Designing a minibinder for Mini-ribonuclease 3

A tyrosine on one of the target's helices stands out in this site, with a phenylalanine, a leucine and a histidine from the starting binder gathered around it. The target is Mini-ribonuclease 3 from the Terrabacteria group, and the binder is a two-helix minibinder of 63 residues.

Target sequence: MAPQMSEESLNPAQPQKSNKGWFSFDPSKPVEQLPPLALAYMGDAIHEVAIRQYLLSGKNLRPHHLHRSSTSFVSAGAQAKILAHLEPSLTEAESNVVRQGRNAKSGTIPKNASVIDYRYATAWECLLGYLYYKGEHARMEQLITEGIRHLEKQS

Starting binder: QAEFYRRLGRAKFELLHAKDTFYRKLEHYYDHGGNDDLLAAARRARRAYQRAHEVFVRLLAQL

Folding the sequences together gives this model.
């Protein structure tokens, strides 16, 4: 038997969710109403998948090399560099999402943290989560690929 | 509520910090040939990262 959604998800009287992610699990709110940090929660995972797929496409698959390279691409500082590089090329909608993620309120600032890097990293994750749920997969790939190229040139 | 969102945002910052710390401790362990003391430090950092993730998710679930 094919996997079955509940009859409620097939009921014509229910509004269709706007989720266009990889799986059929709808978010509890339309994408435009998801809080920035909920989008960042998803974007963190998407960034990890992209980096792992990138590293596994390389020639050196030893665990030490993979982990060392992964650290260089998944840190908050790395994500901040990616966003800063891409920011001039973002659409108005994308820039709005980035601003919301960067401006997410916080209480006491961590003592040893780069607040700027953490705000930018959060904004990058928001953007990825947004593009993911909007189904903008080609755009998401374009941005991630350019981000990786940028980090490679700086190393 | 503004106070709740400040707590959620703080939890996100703590999560990013804990994740970076864990990744750096694990990198350090590999760079030094798998030293047992460095492995223990990486494991402590991993647990701190897991706890920070739990705090963040718990707050996020209250939205």
């Amino acid at each position: 038997m094919a996997p079955q959604m509940s009859e409620e998800s097939l009921n014509p009287a229910q509004p269709q969710k706007s989720n266009k992610g990889w799986f059929s699990f709808d978010p509890s709110k339309p994408v435009e109403q998801l809080p920035p940090l909920a989008l960042a929660y998803m974007g963190d995972a998407i960034h990890e998948v992209a980096i792992r797929q990138y590293l596994l496409s390389g020639k050196n698959l030893r665990p030490h090399h993979l982990h060392r390279s992964s650290t260089s691409f998944v840190s908050a500082g790395a994500q901040a560099k990616i966003l800063a590089h891409l920011e001039p090329s973002l659409t108005e909608a994308e820039s709005n999402v980035v601003r919301q993620g960067r401006n997410a309120k916080s209480g006491t600032i961590p003592k040893n943290a780069s607040v700027i890097d953490y705000r930018y990293a959060t904004a990058w994750e928001c953007l990825l989560g947004y593009l993911y749920y909007k189904g903008e997969h080609a755009r998401m790939e374009q941005l991630i690929t350019e981000g990786i190229r940028h980090l490679e040139k700086q190393s | 509520q503004a106070e709740f969102y400040r707590r959620l945002g703080r939890a996100k910052f703590e999560l990013l910090h804990a994740k970076d710390t864990f990744y750096r401790k694990l990198e350090h362990y590999y760079d030094h040939g798998g030293n047992d003391d460095l492995l223990a430090a990486a494991r402590r950092a991993r647990r701190a990262y897991q706890r920070a993730h739990e705090v963040f998710v718990r707050l996020l679930a209250q939205l």

That tyrosine is target Y118. The binder's first helix runs past it, from the target loop around S106, by the acidic target residues E125, D44 and E48, to the target helix bearing H64, H67 and R68. Its second helix covers target L37 and Y41.

All structures and effects here come from a model's assessment of the interface, not from measurement. Each round makes several changes to the parent, the best binder so far.

Round 1. What does K19M/Y23F/R24N/E27W do to the starting design?

Prediction: The modelled interaction gets much weaker. In the parent, binder K19 forms salt bridges with target D44 and E48, and binder Y23 hydrogen-bonds to that same glutamate. Methionine and phenylalanine cannot make these side-chain bonds, which may account for the loss, but the variant cannot be placed reliably enough to read its contacts.

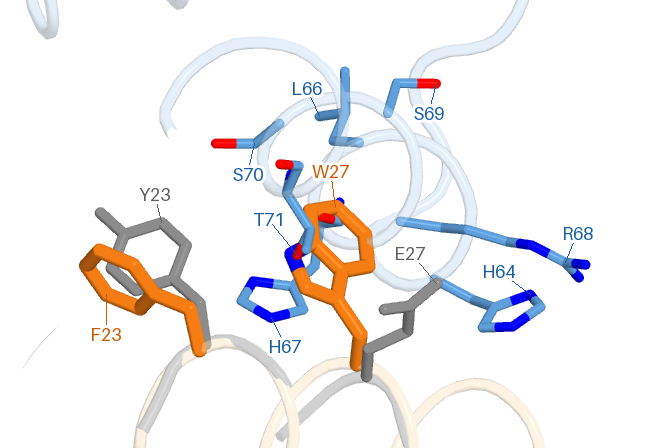
Y23F and E27W overlaid on the parent's pose near target H67, R68 and T71, with old side chains gray, new ones orange and target residues blue. Here and below, any dashes link polar atoms that lie close in one sampled model; the description keeps to bonds found in a majority of the models.

Round 2. How does R10Y/D20L/E27Y fare?

Prediction: It is strongly disfavored by the calculation. Binder R10 and D20 hydrogen-bond to the target backbone at T108 and A76, respectively, while binder E27 rests against target R68 and T71. All three charges disappear, and the resulting binding position is too uncertain to show which matters.

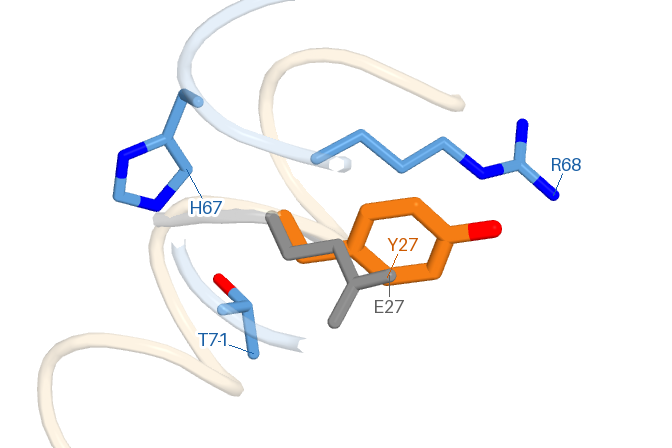
E27Y overlaid on the parent's pose beside target H67, R68 and T71.

Round 3. What follows from F13M/H17Y/L26R?

Prediction: This set is predicted to strengthen binding and becomes the parent. Binder M13 lies against target I109 and Y118. Binder Y17 gives up histidine's hydrogen bond to target Y118 but touches both that residue and target P110, and binder R26 adds a hydrogen bond to target H67 that leucine's side chain cannot offer. Either the rearranged packing or the new bond could be responsible.

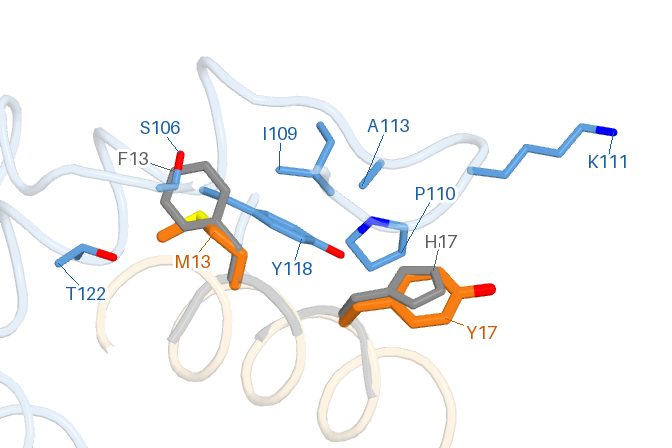
F13M and H17Y among target I109, P110 and Y118.

Round 4. What happens with Y5W/D20M/R26H?

Prediction: Binding is predicted to weaken sharply. Binder Y5 only grazes target K105, whereas binder D20 and R26 hydrogen-bond to target A76 and H67. Disturbing those bonds is a plausible cause, although the model finds no dependable placement for the variant.

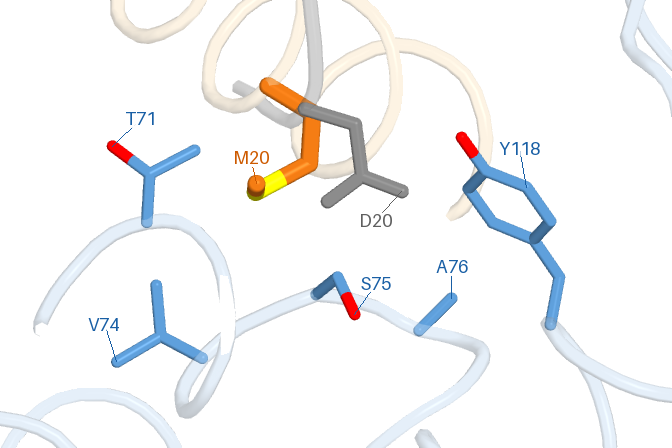
D20M near target S75, A76 and Y118.

Round 5. How does the parent respond to R10P/K19R/E27Y?

Prediction: The modelled interaction gets weaker. Binder R19 keeps the salt bridge to target D44, exchanges target E48 for E125 and bonds to target Q79. Binder Y27 lies along target H64, H67 and R68. These contacts do not explain the decline; proline at binder position 10, lacking a backbone amide hydrogen, may strain the first helix.

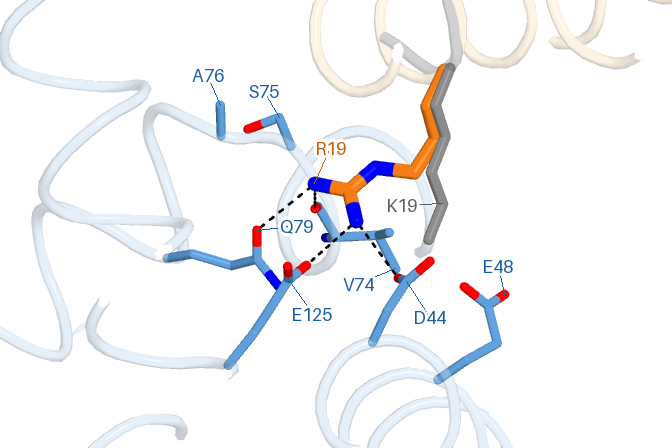
K19R with target D44, E48, Q79 and E125.

Round 6. What is the effect of R10Y/L16Y/Y23W?

Prediction: It is predicted to impair binding severely. In the parent, binder L16 sits against target Y118, and binder Y23 against target S70, T71 and V74. Larger rings may not fit these places, but without a trustworthy pose, crowding remains a guess.

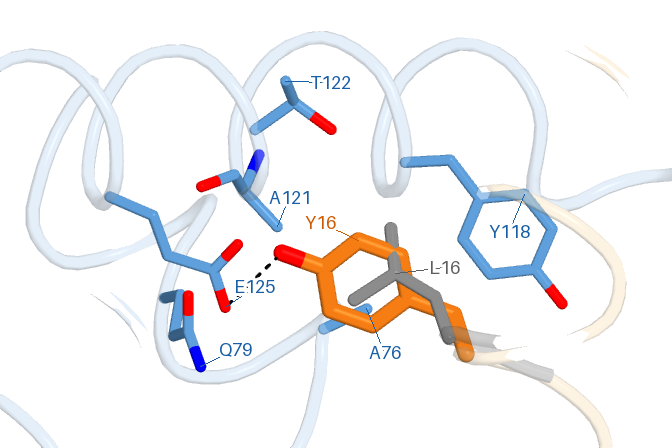
L16Y near target Y118, A121 and T122.

Round 7. What comes of K19N/R24G/L63Y?

Prediction: The combination is disfavored by the calculation. Short, neutral N19 on the binder merely brushes target V74, leaving no salt bridges to target D44 and E48. Binder Y63 meets target P35 as leucine does. The lost charge pairing is a likely cost, and glycine may also loosen the first helix.

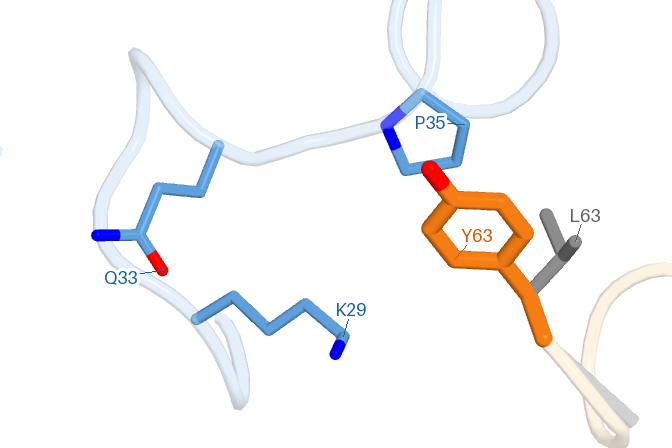
L63Y beside target K29, Q33 and P35.

Round 8. How does R24D/Y30H/F56Y compare with the parent?

Prediction: It is predicted to weaken binding. Binder D24 stays at the fringe of target T71, binder H30 retains tyrosine's contacts with target H64 and H67, and binder Y56 hydrogen-bonds to the backbone of target L37 while staying on target Y41. The contacts offer no clear reason.

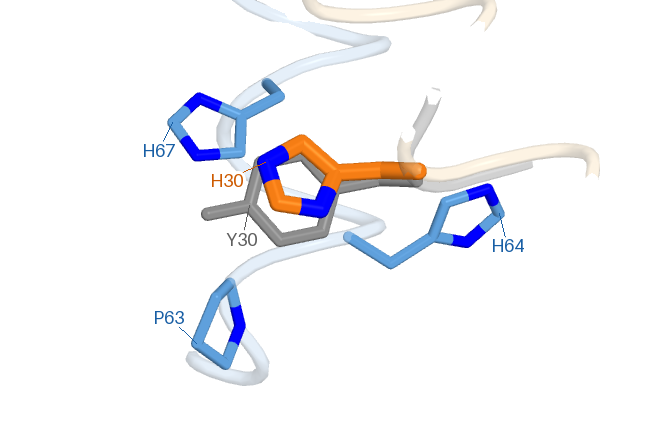
Y30H next to target P63, H64 and H67.

Round 9. What does R6M/K12H/L16A bring?

Prediction: The modelled interaction weakens. Binder H12 hydrogen-bonds to target T122 but lacks lysine's salt bridge to target E125. Binder A16 still meets target Y118 with a smaller side chain, and binder position 6 remains peripheral. Lost charge or reduced packing may outweigh gains elsewhere, including a bond from binder D20 to target Y118.

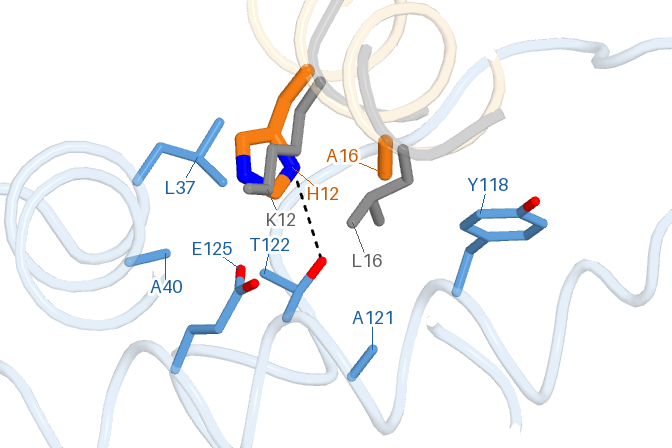
K12H and L16A with target L37, Y118, T122 and E125.

Round 10. Where does K12N/Y17H/L63A lead?

Prediction: Modelled binding is essentially unchanged, and the parent stays. Binder N12 trades the salt bridge with target E125 for a hydrogen bond to target T122. Binder H17 bonds to target Y118, and the backbone of binder A63 to target K29. That salt bridge therefore seems replaceable, at least in this company.

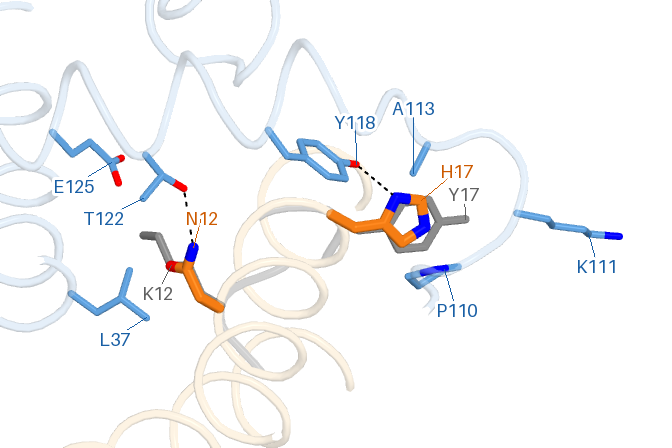
Y17H and K12N with target P110, Y118, T122 and E125.

Round 11. What happens with L16Q/F22Y/Y23L/E27D?

Prediction: The set is favored by the calculation and is carried forward. Binder Q16 keeps contact with target Y118 while its amide allows a hydrogen bond to target T122. The shorter acid, binder D27, gains a salt bridge to target R68 and a hydrogen bond to target T71. Binder L23 settles against target S75, and binder Y22 makes no lasting contact. Binder D20 switches its bond from target A76 to Y118. The new polar contacts may more than repay the loss of bonds from binder positions 19 and 23 to target E48.

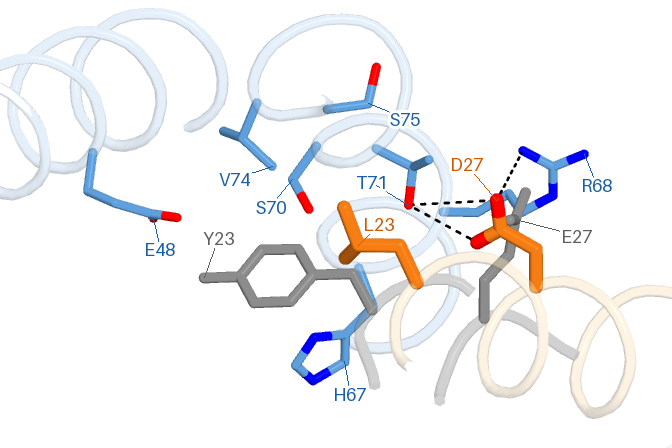
Y23L and E27D near target E48, R68, T71 and S75.

Round 12. How does R6V/Y17E/K19I/L63E fare?

Prediction: The modelled interaction gets far weaker. Binder V6, E17 and E63 touch target G107, Y118 and P35, respectively, but binder I19 loses lysine's salt bridge to target D44 and its bond to the backbone of target V74. Binder Q16 also lets go of target T122. These polar losses probably contribute.

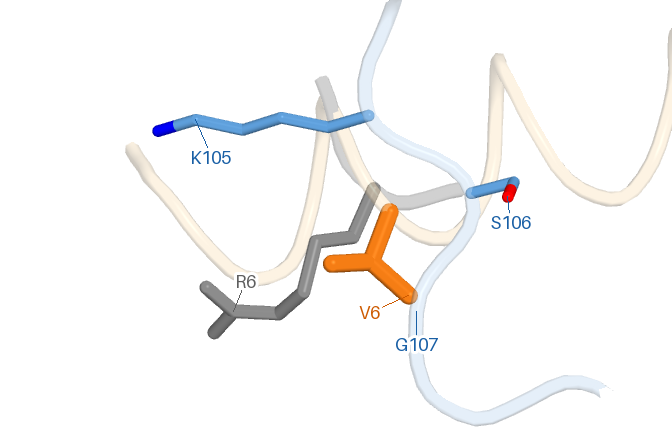
R6V beside target K105, S106 and G107.

Round 13. What is the effect of A2N/R10T/E14Q?

Prediction: It is predicted to improve binding, making this the new parent. Binder T10 hydrogen-bonds to the target backbone at G107, in place of arginine's bond at target T108. Binder Q14 stays on target P110, and binder N2 has no stable partner. Elsewhere, binder Y17 reaches target A113 and the backbone of binder Y30 bonds to target H64. A small polar residue beside the loop may help the helix settle, though no change is tested alone.

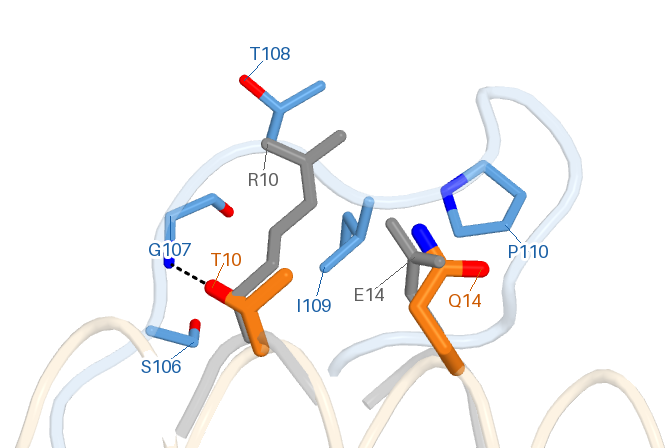
R10T and E14Q along target G107, T108 and P110.

Round 14. What follows from T10H/D20V/L23Y?

Prediction: This is heavily disfavored by the calculation. Binder H10 bonds to the backbone of target T108, and binder Y23 recovers its bond to target E48. Binder V20, however, cannot keep aspartate's hydrogen bond to target Y118, and packing against target S106, R119 and T122 is reduced. The helix may be sitting less snugly overall.

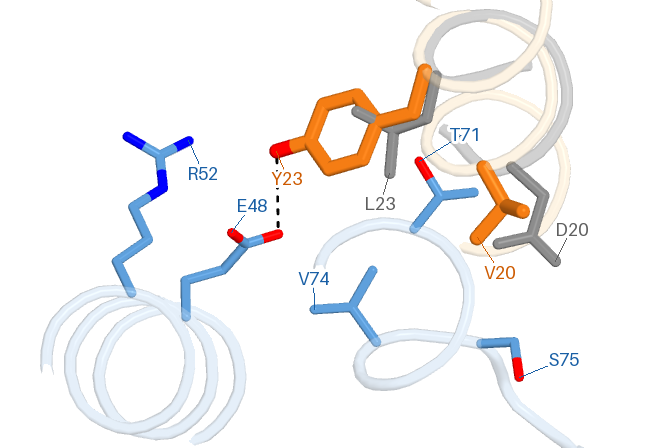
L23Y and D20V near target E48, V74 and S75, with the old binder overlaid on the new pose.

Round 15. What does T10V/Q16D/L23Y/F56E do?

Prediction: It is predicted to weaken binding greatly. Binder V10 loses threonine's bond to target G107. Binder D16 drops glutamine's hydrogen bonds and brings a negative charge close to target E125, while binder E56 gives up most of the packing on target L37 and Y41. Repulsion and lost hydrophobic contact could both hurt, despite binder Y23 bonding to target E48.

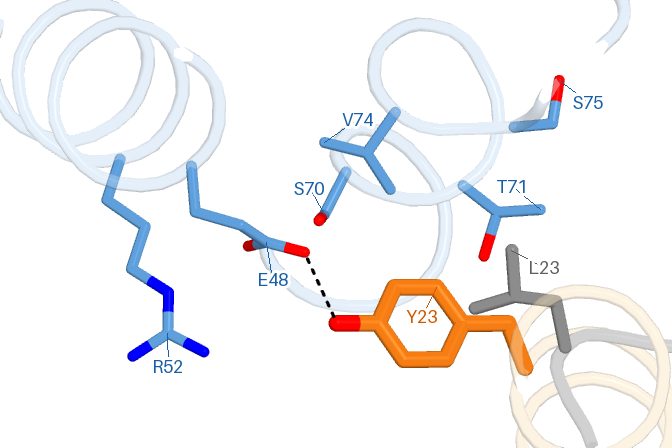
L23Y among target E48, T71 and V74.

Round 16. How does the parent respond to T10R/Q14D/Q16L/Y17H?

Prediction: The changes are predicted to impair binding. Binder R10 touches target I109 without threonine's bond to target G107, and binder D14 leaves target P110. Binder L16 cannot hydrogen-bond as glutamine does to target Y118 and T122. Binder H17 bonds to target Y118 but loses target P110 and A113. Together these suggest a looser hold on the loop and neighboring helix.

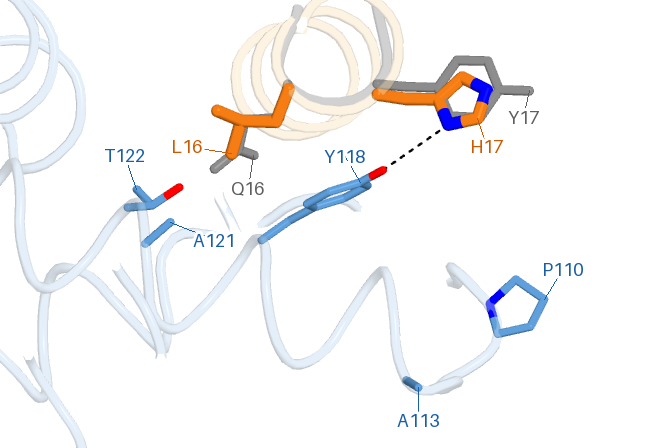
Y17H and Q16L around target P110, A113, Y118 and T122.

Round 17. What comes of Y17E/K19R/L23I?

Prediction: The modelled interaction gets much weaker. Binder R19 reproduces lysine's contacts, but binder E17 no longer reaches target P110 or A113, and binder I23 loses target S75. Binder D20 also shifts its bond from target Y118 back to A76. Thinner packing and a shifted helix may be the cause.

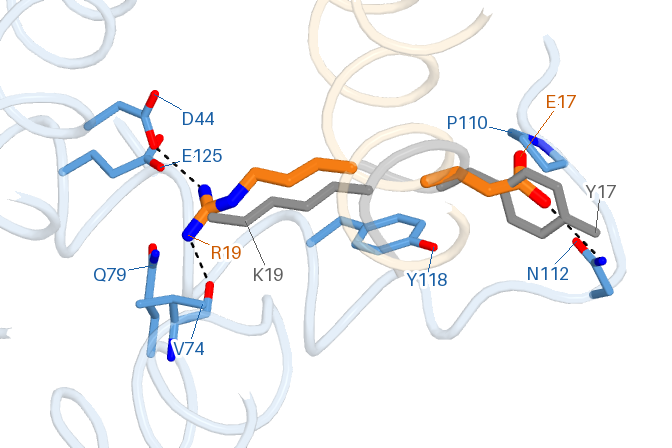
K19R and Y17E with target D44, V74, P110 and Y118.

Round 18. Where does R6M/M13K/Q14L/F56Y lead?

Prediction: The calculation shows no real preference, so the parent is kept. Binder M6 and L14 add packing along the target loop. Binder K13 lies against target I109 and Y118, its long chain perhaps standing in for methionine, and bonds to target S106. Binder Y56 stays on target Y41 and bonds to the backbone of target L37. The added contacts bring no net predicted gain.

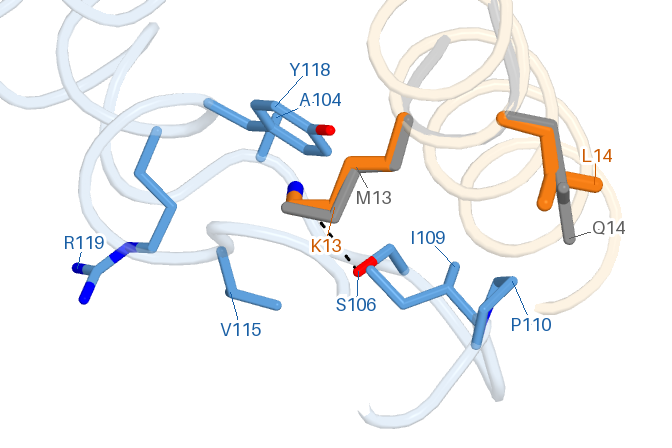
M13K and Q14L near target S106, I109, P110 and Y118.

Round 19. How does T10R/Q16G/D31H/H53L fare?

Prediction: Binding is predicted to weaken drastically. Binder R10 finds no consistent partner, and binder G16 loses the bonds to target Y118 and T122. Binder H31 replaces a salt bridge to target R68 with a hydrogen bond, while binder position 53 still only skims target Y41. Lost polar contacts and glycine's poor helix propensity may add up.

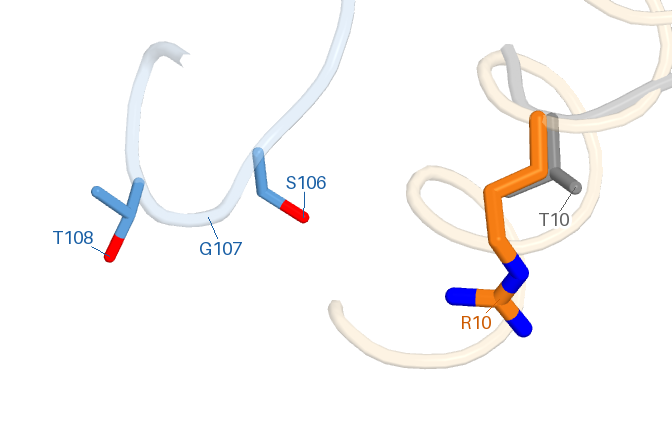
T10R beside target S106, G107 and T108.

The best design overall comes from round 13 and includes the changes of rounds 3 and 11. It is predicted to bind far better than the start, and its interface is modelled with confidence.

Final binder: QNEFYRRLGTAKMQLQYAKDTYLRKRDHYYDHGGNDDLLAAARRARRAYQRAHEVFVRLLAQL

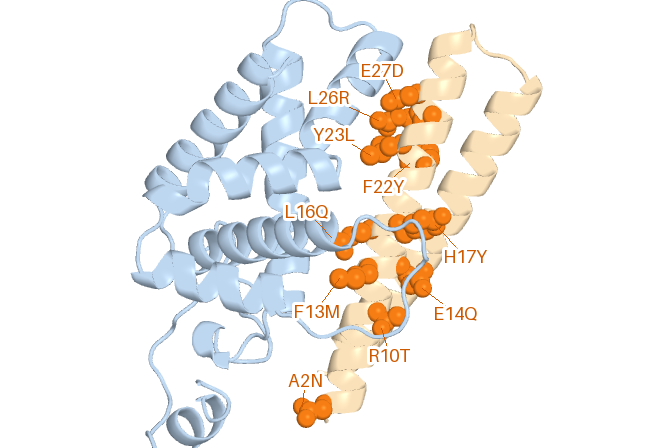
The whole final complex, with the target pale blue, the binder pale orange and side chains that differ from the start as orange spheres.

What does this target want from a binder? Because the changes come in groups, individual preferences are inferences. Around target Y118, the predictions favor packing combined with hydrogen bonds: a long flexible side chain at binder position 13, glutamine at 16, a ring such as tyrosine at 17 and aspartate at 20. They also favor binder K19 opposite target D44. Every set replacing binder K19 or D20 is disfavored, even with arginine at 19.

Along the rest of the first helix, the favored design uses binder T10 to bond to the target loop's backbone and binder L23 to pack on target T71 and S75. Binder R26 and Y30 engage target H67, and the binder acids D27 and D31 face target R68. On the second helix, hydrophobic F56, V57 and L60 cover the patch around target Y41. Binder positions 6, 12, 14 and 63 appear more tolerant.

The predictions argue against sets that put proline or glycine in the first helix, acids at binder positions 16, 17 or 56, or large rings at 16 or 27. Restoring tyrosine at binder position 23 also accompanies large predicted losses, despite its hydrogen bond to target E48, so an added contact is best judged by how the whole interface responds.